Tuning a nanobody against the DNA ligase D phosphoesterase domain

The target is a bacterial protein containing a DNA ligase D 3'-phosphoesterase domain, and the binder is a 114-residue nanobody.

Target sequence: MLKPATKNVRRFVVHEHRATHLHYDFRLEMGGVLRSWAVPRGPSMNPADKRLAMMVADHPVDYIDFEGIIPEGRYGAGPVVVWDEGTYETIESTSPEVQLEEGKFAFILKGRKLKGAFTLARFARGETGQEWLLMKKRDQFTDPAWTLRSELTPTRLRALTVKIPPRETS

Starting nanobody: QVQLVESGGGLVQAEGSLRLSCLVSGDDKDALLLGWYRQAPGKQREFVARIDFFDDPEYADSVRGRFTISKDNSKKTLYLQMGSLQPEDTAVYYCRLISDDLYWGQGTQVTVSS

Every structure and effect on binding here is computed, not measured. Residues are numbered sequentially along each chain, without an antibody numbering scheme.

The starting design uses all three binding loops. CDR1 rests against target Pro40, Arg41 and Glu131. In CDR2, Phe53 and Phe54 cover target His21, His23, Ala38 and Pro40, while Arg50 forms a salt bridge with target Glu127. CDR3 lays Ile98 and Leu102 against target Phe123, and its Arg96 hydrogen-bonds to the backbone of target Arg125.

1. Incorporating Leu33 to Ile in CDR1 and Ser99 to Asp in CDR3 is predicted to boost affinity greatly. Position 33 leaves target Glu131 for target Leu52 and Met54, more natural company for a hydrocarbon side chain. Ser99 only grazed the surface, whereas Asp99 forms a salt bridge with target Arg41. Binder Asp52 and Phe54 also settle against target Met54. Either swap could drive the gain, and this candidate becomes the current lead.

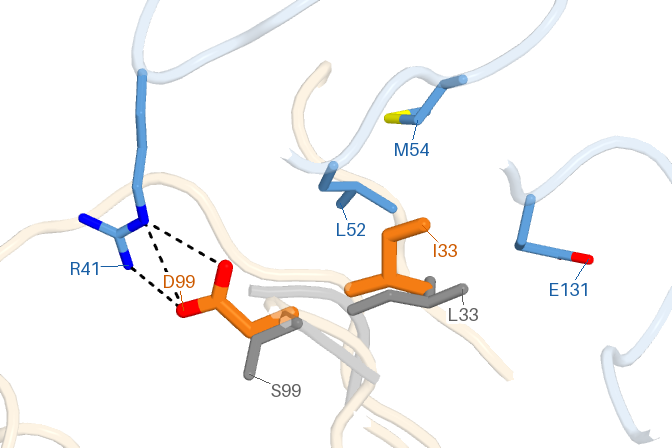
Leu33 to Ile and Ser99 to Asp, with old side chains gray, new ones orange, and target Arg41, Leu52, Met54 and Glu131 blue. Here and below, any dashes link polar atoms that lie close in one sampled model; only those that persist from model to model count as bonds in the text.

2. Binding is examined for Lys29 to Phe, Phe54 to Leu and Asp100 to Glu, one swap per loop, and the predicted result is a large loss against the current lead. Lys29 lay beside target Arg41, Phe54 against target His23, Ala38 and Met54, and Asp100 against target Lys50. The candidate has no reliable placement, so lost aromatic packing is only one possible cause.

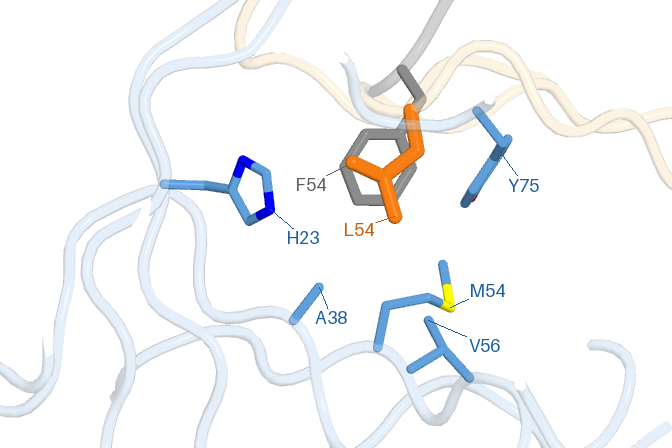
Phe54 to Leu, with target His23, Ala38, Met54, Val56 and Tyr75.

3. Basically, combining Lys29 to Gln, Phe53 to Trp and Ile98 to Phe pushes predicted binding sharply downward. Phe53 fitted among target His21, His23, Pro40 and Met54, and Ile98 against target Phe123 and Glu131. Larger rings may crowd these sites, but no dependable bound structure emerges to show it.

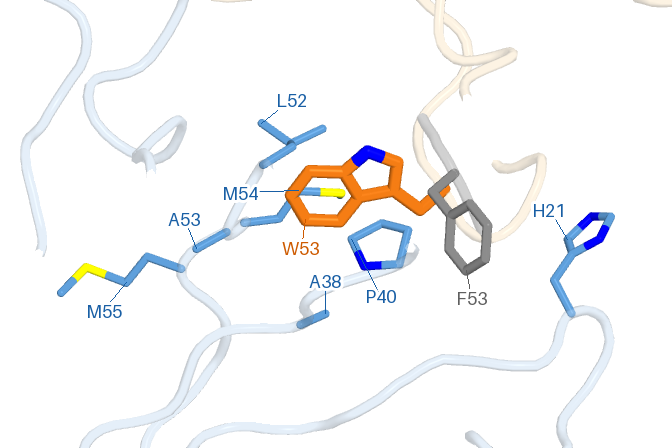
Phe53 to Trp, overlaid on the earlier design's pose, near target His21, Ala38, Pro40 and Met54.

4. The binder with Leu32 to Tyr in CDR1, plus Ile98 to Leu and Leu102 to Glu in CDR3, is predicted to outbind the current lead. Leu98 keeps target Phe123 and Glu131 and also reaches target Leu52. Glu102 preserves the packing against target Phe123 and Arg125 while adding a salt bridge to that arginine. Tyr32, like the leucine before it, makes little contact. Binder Arg96 gains a salt bridge to target Glu131, and binder Arg50 a hydrogen bond to target Gln130. All three swaps carry forward.

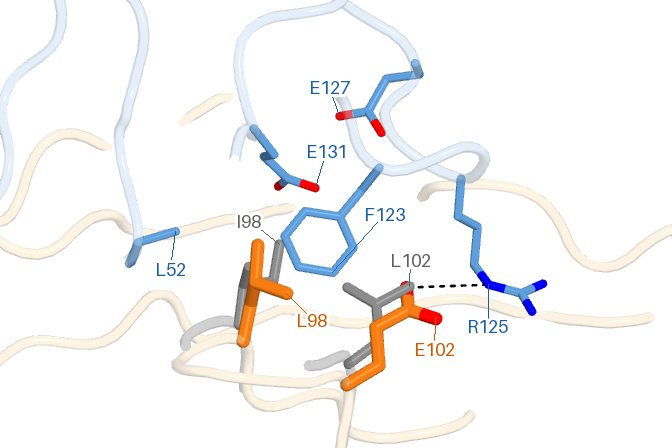
Ile98 to Leu and Leu102 to Glu, with target Leu52, Phe123, Arg125 and Glu131.

5. The model says Ala31 to Ser with Glu102 to Asp severely weakens the interface. Ala31 in CDR1 touched target Pro40, and Glu102 paired with target Arg125. Serine adds polarity at a nonpolar contact, and aspartate keeps the charge but shortens its reach. Either might explain why the candidate fails to dock convincingly.

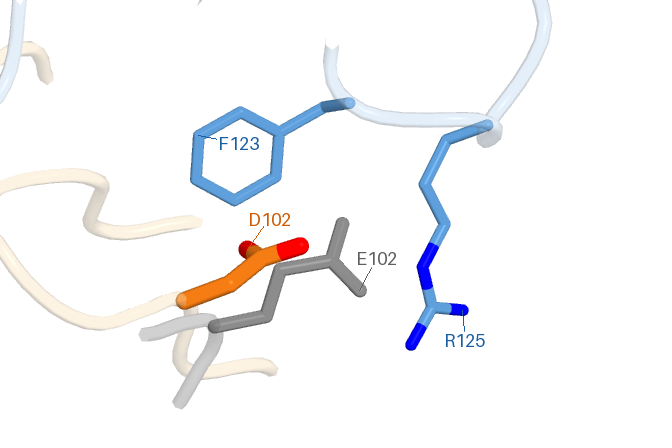
Glu102 to Asp, beside target Phe123 and Arg125.

6. It seems from the prediction that the variant with Phe54 to Gly, Asp99 to Thr and Asp100 to Glu binds far less strongly than the current lead. Glycine removes the ring that covered target His23, Ala38 and Met54, and threonine removes the charge that paired with target Arg41. Both losses are plausible causes, though the new arrangement is too uncertain to read.

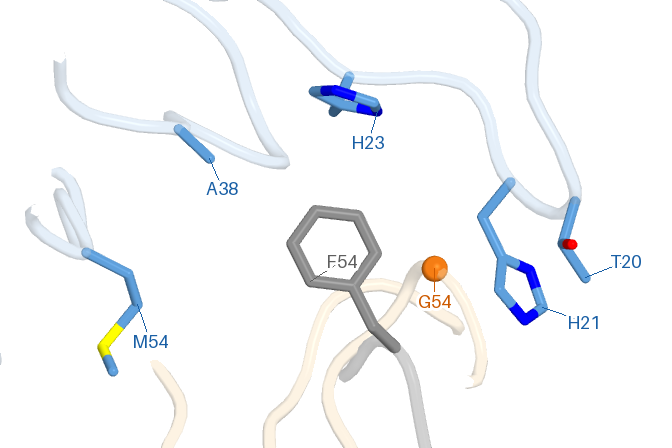
Phe54 to Gly, with target His21, His23, Ala38 and Met54.

7. Incorporating Asp55 to Glu, Leu98 to Asn and Glu102 to Trp is expected to reduce affinity greatly. Asp55 in CDR2 only brushed target His21, so the CDR3 swaps look more suspect. Asparagine is a polar substitute beside target Leu52 and Phe123, and tryptophan cannot form the salt bridge to target Arg125. No trustworthy pose is available to check this.

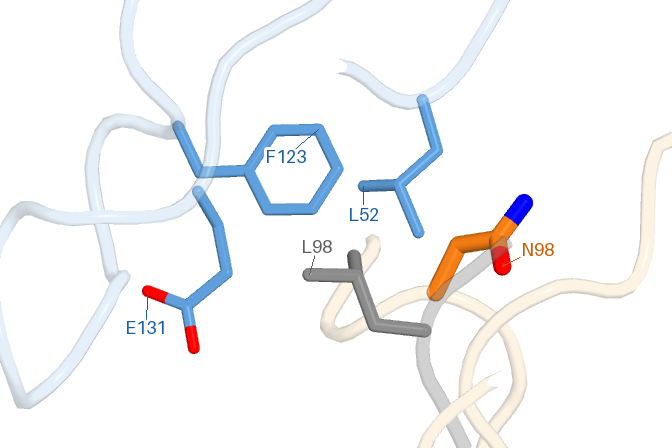
Leu98 to Asn, among target Leu52, Phe123 and Glu131.

8. For Asp52 to Gln in CDR2 and Asp99 to Ile in CDR3, the computed result is a large loss of binding relative to the current lead. Gln52 nearly loses contact with target Met54. Ile99 still lies against target Arg41 but cannot pair with its charge, and binder Arg96 loses its salt bridge to target Glu131. Packing alone may be a poor replacement for those charge pairs.

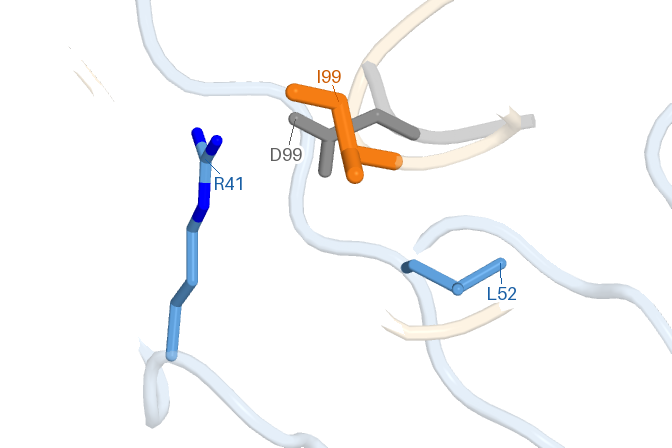
Asp99 to Ile, beside target Arg41 and Leu52.

9. Basically, Lys29 to Phe with Ala31 to Lys, both in CDR1, pushes predicted binding upward. Lys29 held a positive charge near target Arg41, and Phe29 makes no lasting contact, so any benefit there probably comes from relieving repulsion. Lys31 keeps target Pro40 and also packs against target Arg41, presumably through its hydrocarbon stem. Binder Asp28 now forms a salt bridge with that arginine. Both swaps join the current lead.

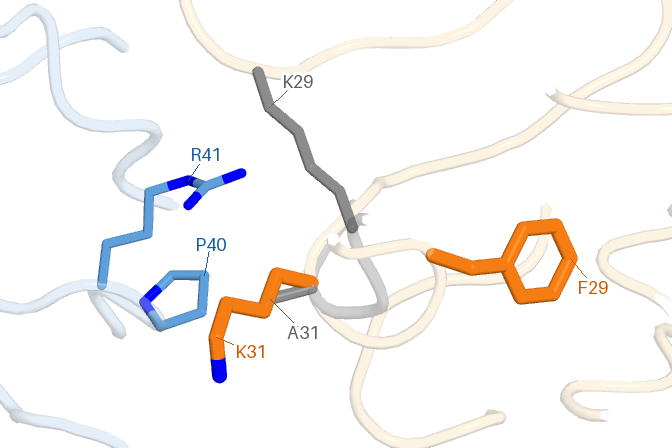
Ala31 to Lys and Lys29 to Phe, with target Pro40 and Arg41.

10. The binder with Lys31 to Ala and Asp100 to Glu is predicted to fall far short of the current lead. Ala31 retains target Pro40 but lets go of target Arg41, while Glu100 meets target Lys50 as aspartate did. Farther away, binder Arg50 loses its hydrogen bond to target Gln130. The shorter side chain at 31 may matter, but Glu100 also appears in two earlier losses, so neither swap can take the blame alone.

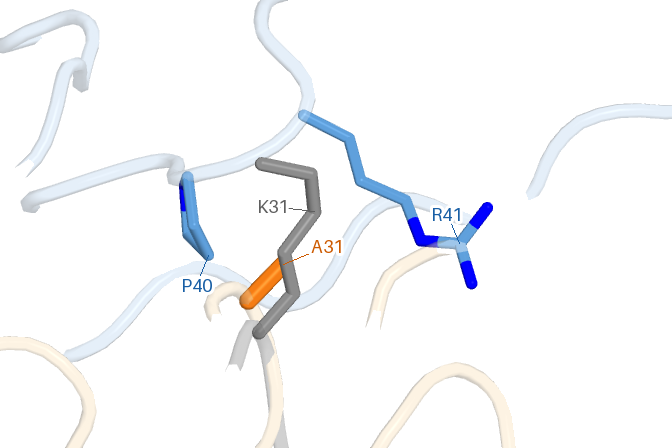
Lys31 to Ala, beside target Pro40 and Arg41.

11. The model says Phe53 to Ala with Leu98 to Thr greatly weakens the interface. Phe53 spanned target Ala38, Pro40, Leu52 and Met54, and Leu98 leaned on target Phe123 and Glu131. Shrinking both removes nonpolar surface from two loops, which probably explains the absence of a credible bound position.

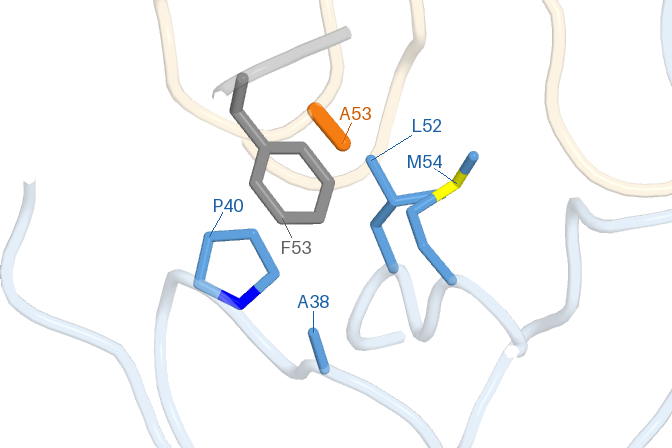
Phe53 to Ala, among target Ala38, Pro40, Leu52 and Met54.

12. It seems that the variant with Phe53 to Gln and Glu58 to Gln, both in CDR2, binds much less strongly than the current lead in the model. Gln53 keeps target Ala38 and Met54 but gives up target Pro40 and Leu52, and binder Lys31 loses its packing too. Position 58 has little contact before or after, which points toward the missing ring without proving it responsible.

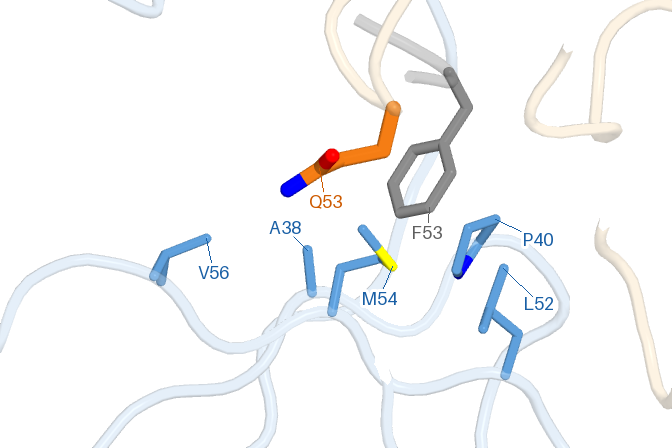
Phe53 to Gln, with target Ala38, Pro40, Leu52 and Met54.

13. Incorporating Asp28 to Pro, Asp99 to His and Asp101 to Glu is predicted to cut affinity steeply. Both salt bridges to target Arg41 disappear: Pro28 makes no stable contact, and His99 offers a hydrogen bond and packing instead. Position 101 in CDR3 skims target Phe123 either way. The likely lesson is that this arginine prefers negatively charged partners.

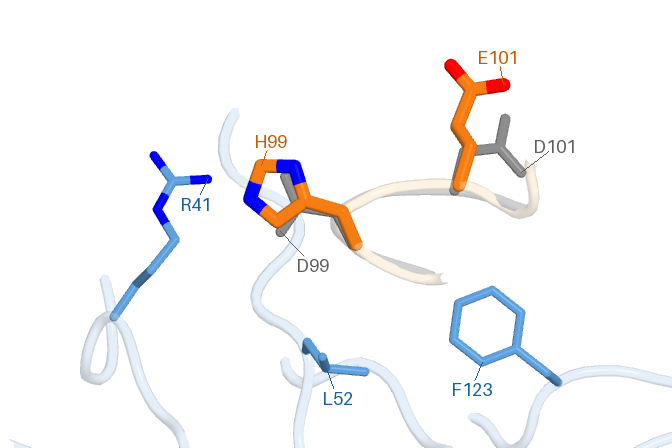
Asp99 to His and Asp101 to Glu, with target Arg41, Leu52 and Phe123.

14. Binding is examined for Tyr32 to Trp and Asp100 to Trp, and the modelled result is a large loss against the current lead. The local contacts do not explain it, since position 32 still grazes target Arg41 and position 100 still meets target Lys50. Elsewhere, binder Tyr37, Arg50 and Asp52 lose contacts with target Arg125, Gln130 and Met54, respectively, perhaps because the extra bulk shifts the nanobody.

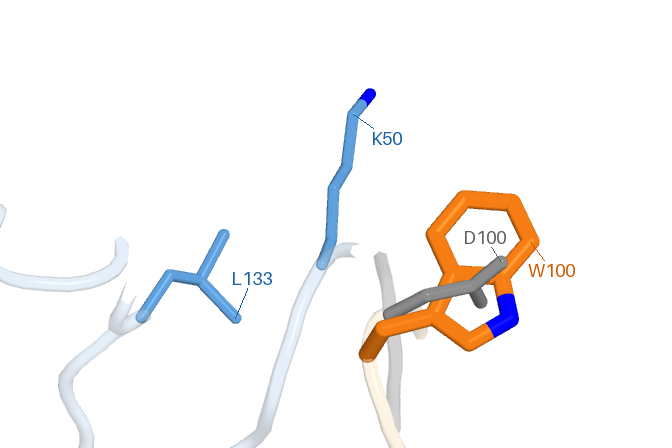
Asp100 to Trp, beside target Lys50 and Leu133.

15. Basically, combining Asp28 to Gly, Tyr32 to Glu and Asp52 to Gly drives computed binding far downward. Glu32 gains a salt bridge to target Arg41 as position 28 loses one. Gly52 no longer holds target Met54, and binder Phe53 moves from target Leu52 and Met54 toward target His21 and His23. The new charge pair apparently cannot offset these changes, and two glycines may also loosen the loops.

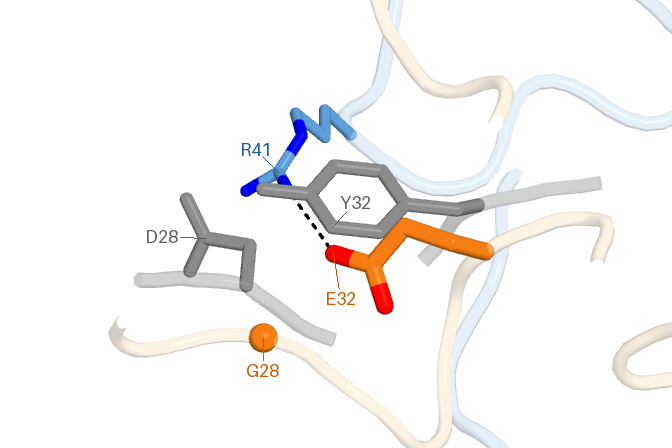
Asp28 to Gly and Tyr32 to Glu, around target Arg41.

16. The binder with Asp56 to Tyr in CDR2 and Arg96 to Tyr in CDR3 is predicted to underperform the current lead. Asp56 hydrogen-bonded to target Tyr75, which Tyr56 scarcely reaches. Tyr96 rests against target Arg125 but gives up both the hydrogen bond to its backbone and the salt bridge to target Glu131. Aromatic bulk seems not to repay those specific polar contacts.

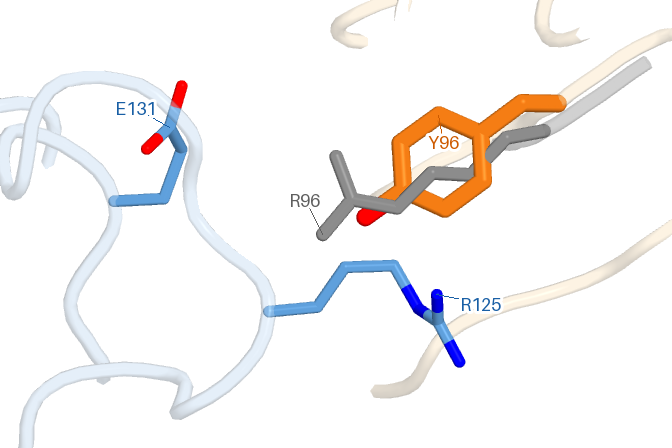
Arg96 to Tyr, with target Arg125 and Glu131.

The best design overall is candidate 9, with a confidently modelled interface and far better predicted binding than the start. It carries Lys29 to Phe, Ala31 to Lys, Leu32 to Tyr, Leu33 to Ile, Ile98 to Leu, Ser99 to Asp and Leu102 to Glu.

Final nanobody: QVQLVESGGGLVQAEGSLRLSCLVSGDDFDKYILGWYRQAPGKQREFVARIDFFDDPEYADSVRGRFTISKDNSKKTLYLQMGSLQPEDTAVYYCRLLDDDEYWGQGTQVTVSS

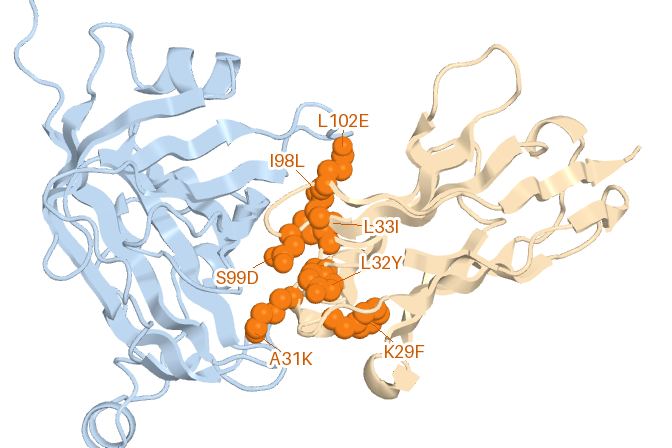
The final complex, with the target pale blue, the binder pale orange, and side chains that differ from the start as orange spheres.

The predictions favor a nonpolar center bordered by matched charges, although swaps always came in groups and individual roles remain inferred. At the center, binder Ile33, Phe53 and Phe54 cover the patch around target Ala38, Pro40, Leu52 and Met54, while binder Leu98 meets target Phe123.

Around it, target Arg41 favors acids at binder positions 28 and 99, a long side chain at 31, and no positive charge at 29. Target Arg125 suits glutamate at binder position 102, and target Glu131 pairs with binder Arg50 and Arg96. Binder Asp55 and Asp56 supply hydrogen bonds to target His21 and Tyr75.

The predictions disfavor candidates that replace either CDR2 phenylalanine, make binder position 98 polar, or trade salt bridges for mere packing. They also argue for keeping aspartate at binder positions 52 and 100 and the full length of Glu102, since even charge-preserving swaps accompany large losses.